# Shaping a minibinder against adenine phosphoribosyltransferase

A phenylalanine projects from a helix of adenine phosphoribosyltransferase, and our 83-residue minibinder gathers nonpolar side chains around its ring.

Target sequence: MDFAPYIRDIEDFPTPGVVFKDITPLLKDPSAFQKAADALLGLVGNTKIDKVVGVDSRGFIFAPMLAEKLGAGFVTVRKSRKLPYKTISQSYDLEYGTGTLEIHTDAIEKGEKVLVHDDVLATGGTAQAVCKLVEKLGGEVVQCNFLIELTFLNGAEKIKGYRKEALLQF

Starting binder: HSEEELERMREEVLRRMRRYADKLEEASDEGEEDVFDEEMIEELREIVEAAREAYPGVSLSAYLAGLADGRIFVIEIRVDPRQ

A model of the two together, with the target as the first chain:
């Protein structure tokens, strides 16, 4: 399906020289939203998935739906101190500082096959950190799965050891 | 500018864009309703100007993305030749 008709362009917002591309029309249209979800699911192929990990908060749009359709559990990864109970953490470098993500110690069983999902692959730091958390728990990252990849930012380099799929490329 | 100088300027544009993308991601994760405050708009303006200098006579589309108030968005930085 061509999703371009569902992306709204607003020129010179928030400043001259840029175009704001609003994805909201894709999300609110029942047909486009369902076809986007089906397309994301199709990128996974026939591989059995035990858990889908969604990254806080933007990855929570599609990740639970993918988990449900795959017959998999849904697991969250969140910023430090947002998860109660026992967690492990992973730090990652930003261009300006550091970030830290957490996952419950019992979220993934050793040997489980995991789909990592987020809405956008930008610089790749969060995606890499999530992959490291899954592996620390003994899970196998089968694929990193994204709605949007921003190819200019080269985030894919941070996750070059993992299979990466994105529905839309900019 | 020399070829070496342009390469350094293009690397700086990429660095600024990666930094801006990280800031957008942090603001989105914290649930900011208006991620485009004065500082963020000024920084974006500076990136546009830097890109225009780093890519003379070249058309460039470079992209950022974020989430604000439940809305996924992409920002295209469009640089057109000055001729």
């Amino acid at each position: 399906m061509d999703f371009a008709p569902y992306i709204r362009d607003i020129e010179d917002f928030p400043t001259p020289g840029v175009v704001f591309k609003d994805i909201t029309p894709l999300l609110k249209d029942p047909s486009a939203f369902q076809k986007a979800a089906d397309a994301l699911l199709g990128l996974v192929g026939n591989t059995k998935i035990d858990k889908v990990v969604g990254v806080d908060s933007r990855g929570f749009i599609f990740a639970p739906m993918l988990a449900e359709k795959l017959g998999a559990g849904f697991v969250t990864v969140r910023k430090s101190r947002k998860l109660p109970y026992k967690t492990i953490s992973q730090s990652y470098d930003l261009e300006y500082g550091t970030g830290t993500l957490e996952i419950h110690t019992d979220a993934i069983e050793k040997g489980e096959k995991v789909l990592v999902h987020d809405d956008v692959l930008a610089t790749g730091g969060t995606a890499q950190a999530v992959c490291k958390l899954v592996e620390k728990l003994g899970g196998e990252v089968v694929q990193c799965n994204f709605l949007i990849e921003l190819t200019f930012l080269n985030g894919a380099e941070k996750i070059k050891g993992y299979r990466k799929e994105a529905l839309l490329q900019f | 500018h020399s070829e070496e100088e342009l390469e350094r300027m293009r690397e700086e544009v990429l660095r600024r864009m990666r930094r801006y993308a990280d800031k957008l991601e942090e603001a989105s994760d914290e649930g900011e309703e208006d991620v485009f405050d004065e500082e963020m708009i000024e920084e974006l303006r500076e990136i546009v100007e830097a890109a225009r200098e780093a890519y003379p006579g070249v058309s460039l589309s470079a992209y950022l993305a974020g989430l604000a108030d439940g809305r996924i968005f992409v920002i295209e930085i469009r640089v057109d030749p000055r001729q």

That ring is target F152. The binder's first helix covers it and runs past the target's L94–Y96 loop, while its second strand pairs with the target backbone from G17 to I23. All structures and effects on binding here are computed, not measured. Each trial mutates the template, meaning the best binder so far.

## Trial 1: G70→I

If we introduce G70→I, we see looser predicted binding. Neither residue holds a contact with the target from this loop, so the cost may lie in losing glycine's backbone freedom. We keep the glycine.

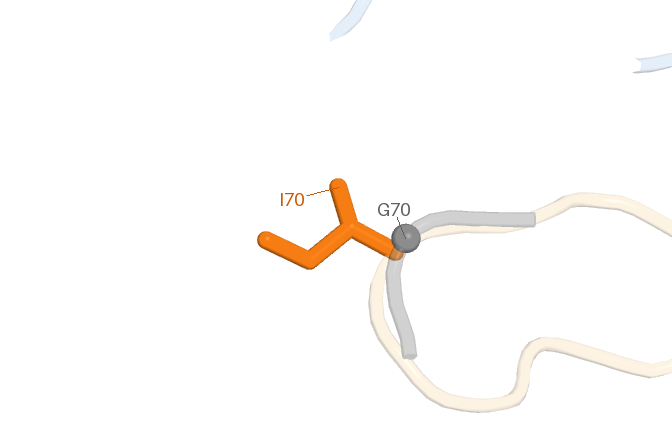
G70→I, with the old side chain gray and the new orange; target residues, blue in close-ups, are too distant to appear. The close-ups each come from a single predicted structure, whose polar contacts are dashed; a bond that most other predictions lack is treated as absent in the text.

## Trial 2: E30→K and F73→Y

The variant with E30→K and F73→Y is predicted to bind less strongly than the template. Binder position 30 makes no lasting target contact, and either ring at 73 rests against target F20. The contacts don't explain the loss, and both mutations are dropped.

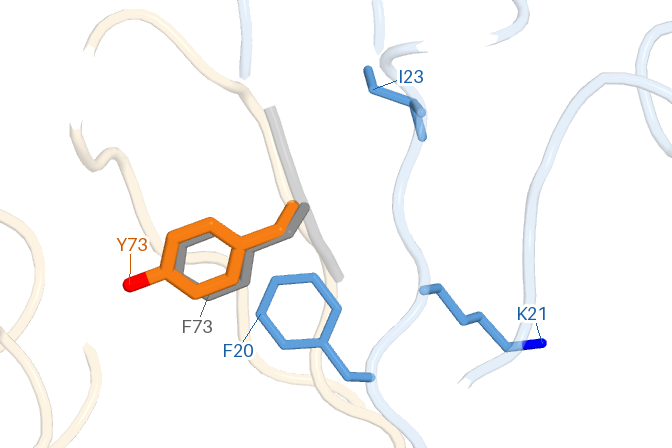
F73→Y beside target F20, K21 and I23.

## Trial 3: I75→L

Carrying I75→L, the modelled complex appears more stable than the template. Isoleucine touches target V18, whereas leucine also reaches F20. Moving the branch outward probably suits this nonpolar patch, although binder R15 also gains a hydrogen bond to target Y96. L75 joins the template.

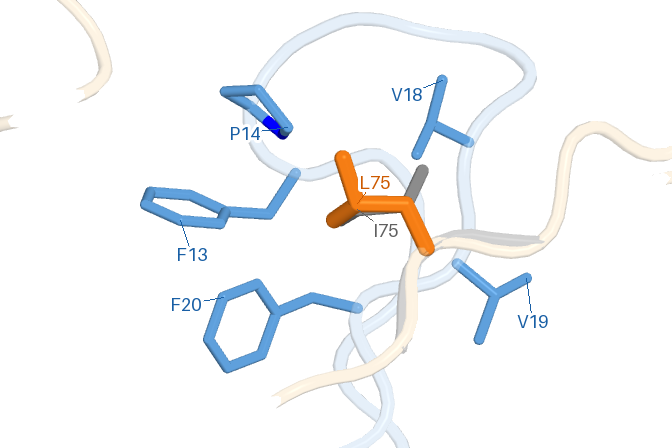
I75→L among target F13, P14, V18, V19 and F20.

## Trial 4: L60→F and I72→M

With L60→F and I72→M, we see tighter predicted binding. Binder F60 reaches target F152, which leucine did not engage. M72 preserves the pairing with target I23 and the contact with D119, while trading I61 for L147. Either mutation could improve the nonpolar fit, and both are carried forward.

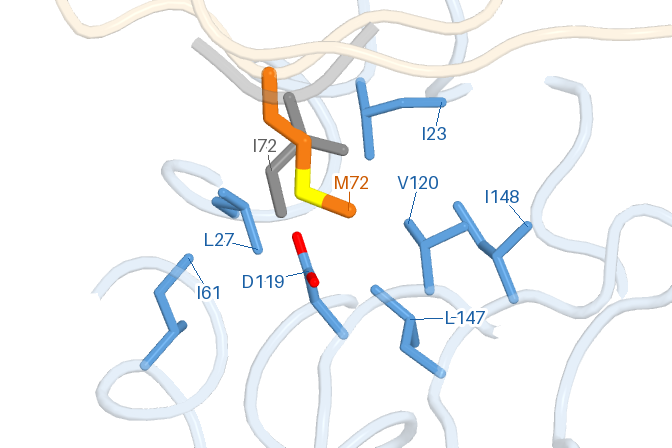
I72→M among target I23, I61, D119 and L147.

## Trial 5: R18→I and D22→E

The R18→I, D22→E variant is computed to bind less strongly than the template. Isoleucine still touches target T123 but loses arginine's salt bridge to E95 and hydrogen bond to the L153 backbone. Glutamate gives up aspartate's hydrogen bonds to target Y96 and T123. Either loss could matter, and neither mutation stays.

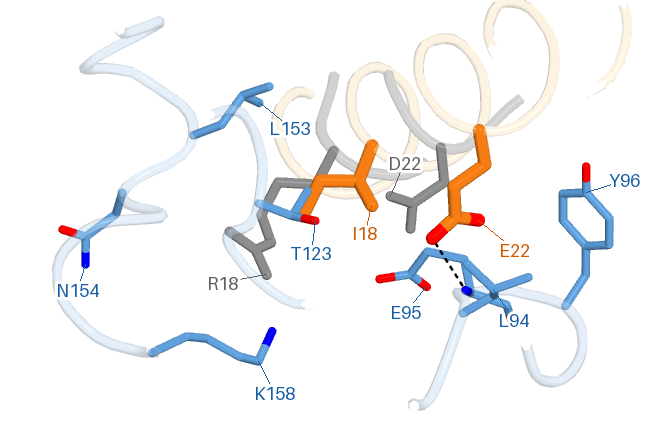
R18→I and D22→E near target E95, Y96, T123 and L153.

## Trial 6: A21→Y and D22→E

Carrying A21→Y and D22→E, the predicted complex appears about as stable as the template. Where alanine only grazed the target, tyrosine hydrogen-bonds to R58 and lies against V120, A122, L150 and L153. Binder E22 again loses hydrogen bonds and sits near the like charge of target E95. Gains may offset losses; the template stands.

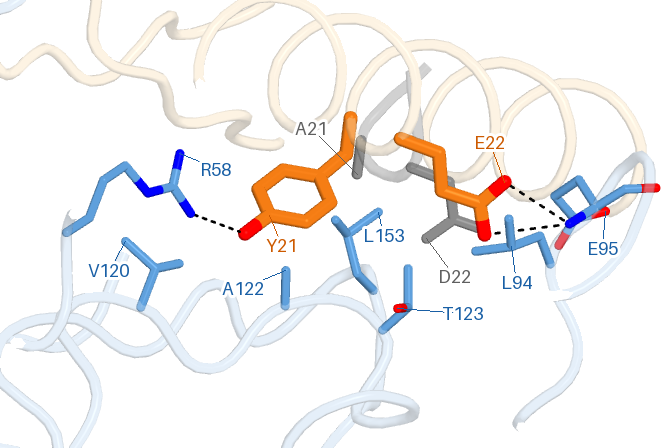
A21→Y and D22→E with target R58, E95, V120, T123 and L153.

## Trial 7: L67→A

If we introduce L67→A, predicted binding holds steady. Alanine still meets target R58, suggesting that leucine's extra bulk adds little here. The template retains L67.

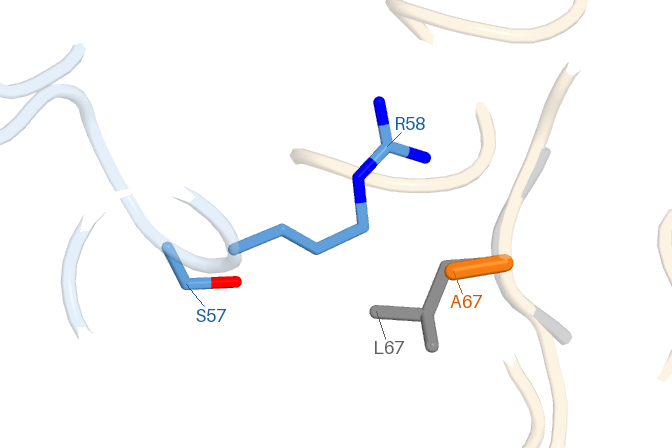
L67→A beside target S57 and R58.

## Trial 8: R19→K and D22→F

The variant with R19→K and D22→F is predicted to bind far less strongly than the template, and is set aside. Binder R19 lay along target E95 and Y96, while D22 hydrogen-bonded to that loop and T123. The variant cannot be placed reliably, so its contacts are unknown. A bulky ring may fit this polar niche poorly, but the mutations aren't separated.

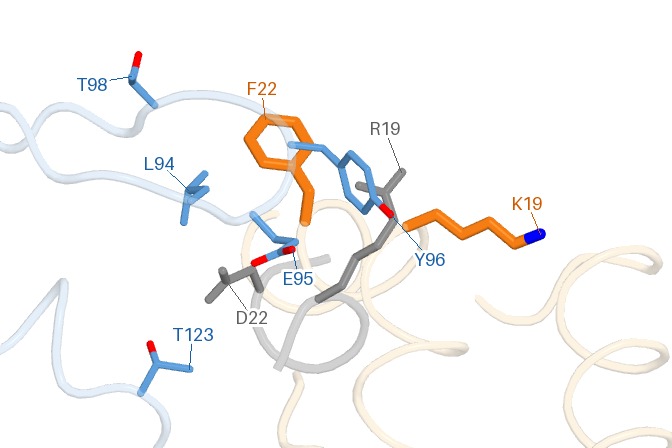
R19→K and D22→F with target L94, E95, Y96 and T123.

## Trial 9: M72→Y and L75→M

With M72→Y and L75→M, the modelled complex appears less stable than the template. Tyrosine adds contacts, including target L27, I61 and V120, and hydrogen-bonds to D119. Methionine at 75 keeps target V18 but loses F20. That loss, or the cost of burying a large polar ring, may outweigh the additions. We keep M72 and L75.

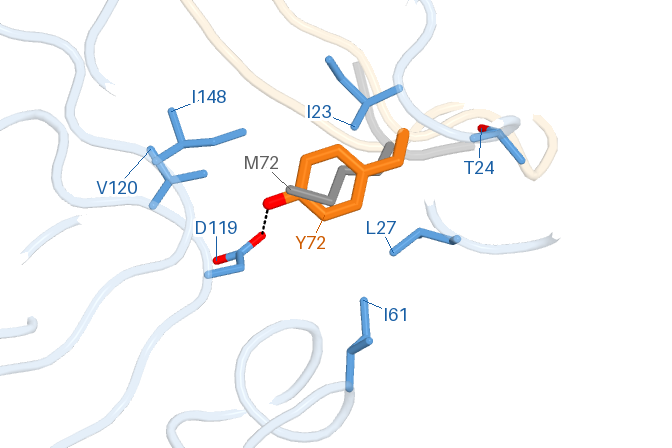
M72→Y among target I23, T24, L27, I61, D119 and V120.

## Trial 10: D22→E

Introducing D22→E alone leaves predicted binding about level. Glutamate keeps the hydrogen bond to the target's E95 backbone and loses those to Y96 and T123, which therefore seem dispensable. This points to R18→I as the likelier liability in trial 5. The template is unchanged.

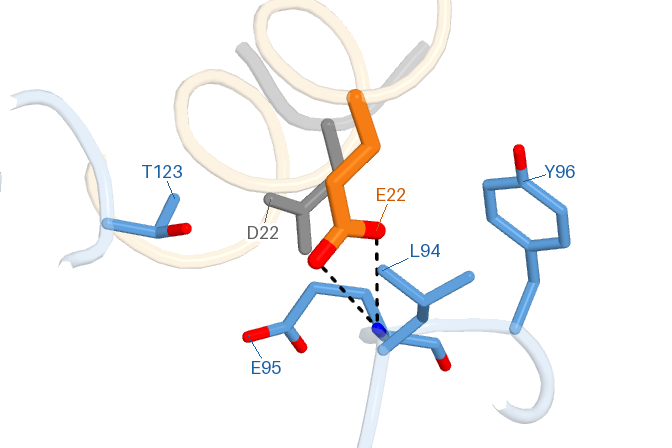
D22→E beside target L94, E95, Y96 and T123.

## Trial 11: R15→Y and Y63→L

The R15→Y, Y63→L variant is expected to bind far more weakly than the template. Binder Y15 settles against target E95, which arginine only brushed, and L63 keeps target F170 while adding K21. Binder D22 loses its hydrogen bond to target Y96, but these changes hardly explain so large a drop. Both mutations are discarded.

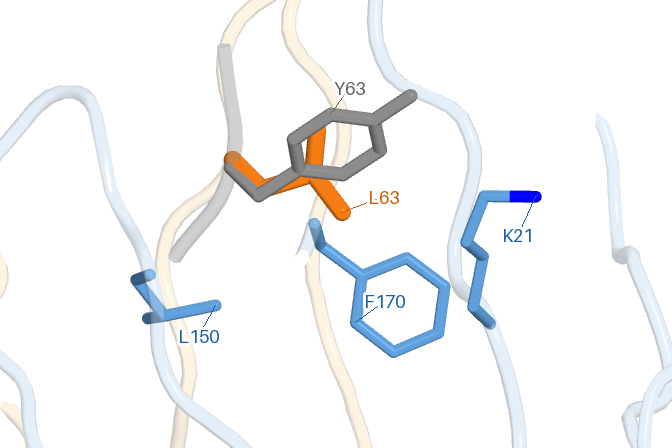
Y63→L near target K21, L150 and F170.

## Trial 12: R18→Y and K23→F

Carrying R18→Y and K23→F, the computed complex appears far less stable than the template. Tyrosine preserves the hydrogen bond to the target's L153 backbone but loses the E95 salt bridge. Target Y96 loses contact with binder positions 23 and 22. A weakened hold on this target loop plausibly explains the result, and neither mutation is kept.

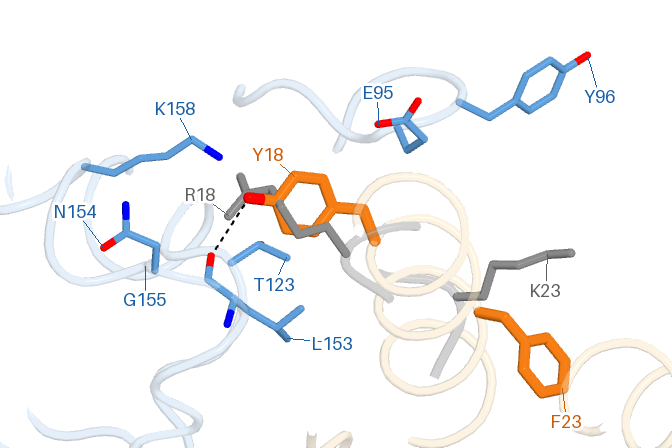
R18→Y and K23→F with target E95, Y96, T123 and L153.

## Trial 13: R18→K

If we introduce R18→K, we see steady predicted binding. Lysine still lies against target E95, T123 and L153. It lacks arginine's salt bridge and hydrogen bond, but also avoids the close approach to target K158. A long, positive side chain may be enough here. R18 stays.

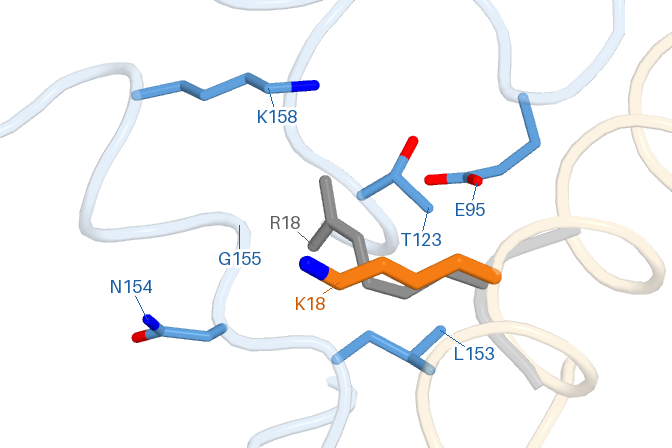
R18→K among target E95, T123, L153 and K158.

## Trial 14: R45→Q

The R45→Q variant is predicted to bind about as strongly as the template. Glutamine hydrogen-bonds to target T15, which arginine merely skimmed. Such a bond may do little more than replace one to water, and the mutation isn't retained.

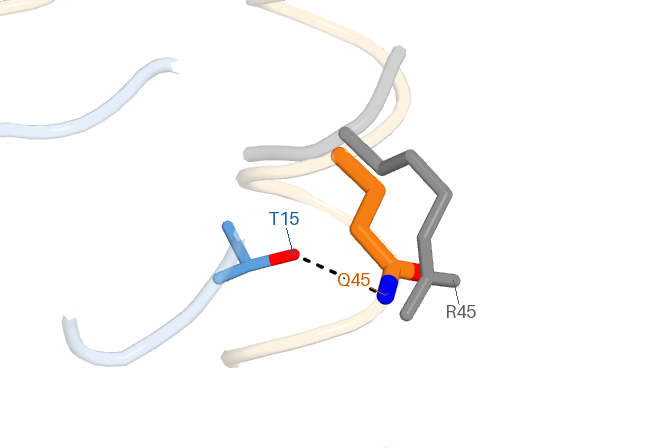
R45→Q beside target T15.

## Trial 15: D22→E and I41→L

With D22→E and I41→L, the modelled complex appears about as stable as the template. Glutamate again holds the target's E95 backbone, and leucine covers target P14 as isoleucine did. Both seem tolerated, but the template stands.

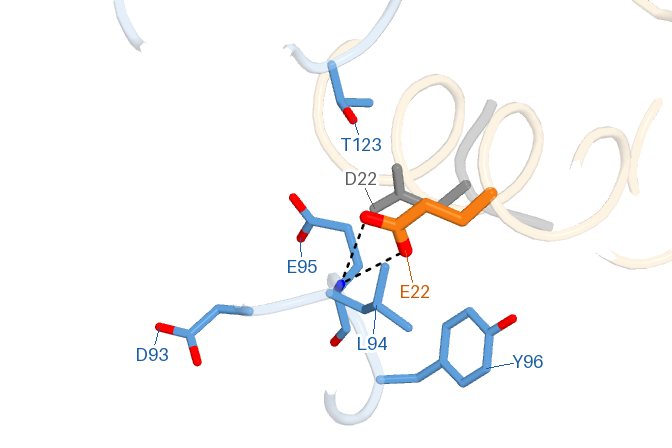
D22→E near target D93, L94, E95, Y96 and T123.

## Trial 16: I41→L and F73→I

Introducing I41→L and F73→I gives much looser predicted binding. The new residues still touch target P14 and F20, respectively, though binder F36 loses target F13. Since L41 was tolerated in trial 15, suspicion falls on removing the ring at 73, a change never tested alone. Neither mutation is kept.

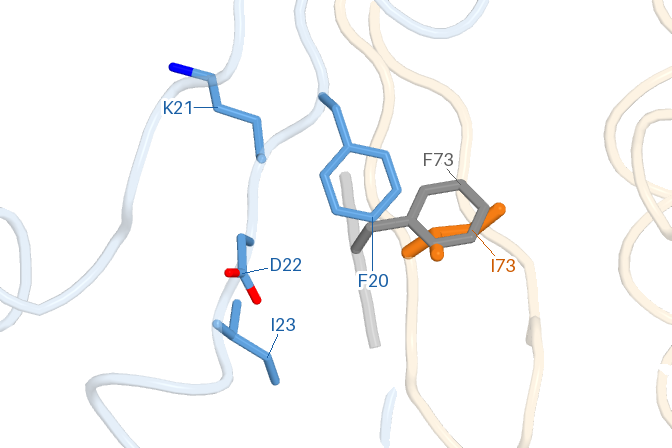
F73→I beside target F20, K21, D22 and I23.

## What this target wants

The best design carries L60→F, I72→M and I75→L. It is predicted to bind far better than the starting binder, with a confidently modelled interface.

Final binder: HSEEELERMREEVLRRMRRYADKLEEASDEGEEDVFDEEMIEELREIVEAAREAYPGVSFSAYLAGLADGRMFVLEIRVDPRQ

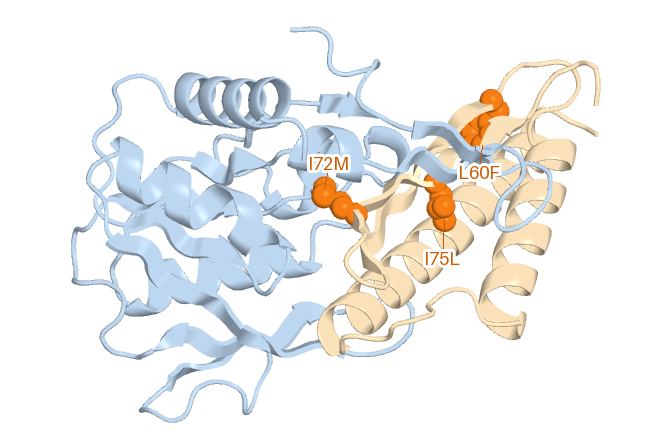
The final complex, with the target pale blue, the binder pale orange and the side chains changed from the start as orange spheres.

The predictions favor a binder strand paired with target G17–I23 and lined with well-fitted nonpolar side chains. Leucine at binder position 75, spanning target V18 and F20, has the clearest support. Phenylalanine at 73 appears preferable to tyrosine or isoleucine, though both were tried with other mutations. Methionine at 72 and phenylalanine at 60 are favored as a pair, the latter joining binder V13, L14, M17 and A62 around target F152.

Facing the target's L94–Y96 loop, the models favor polar residues: arginine or lysine at binder position 18, and aspartate or glutamate at 22. Variants placing aromatics at 15, 18, 22 or 23 all fare much worse, though each carries two mutations; Y63 and R19 are worth preserving with the same caveat. The predictions also favor keeping glycine at 70, and they discourage adding bulk merely for extra contacts, since neither variant with tyrosine at 21 or 72 improves on the template.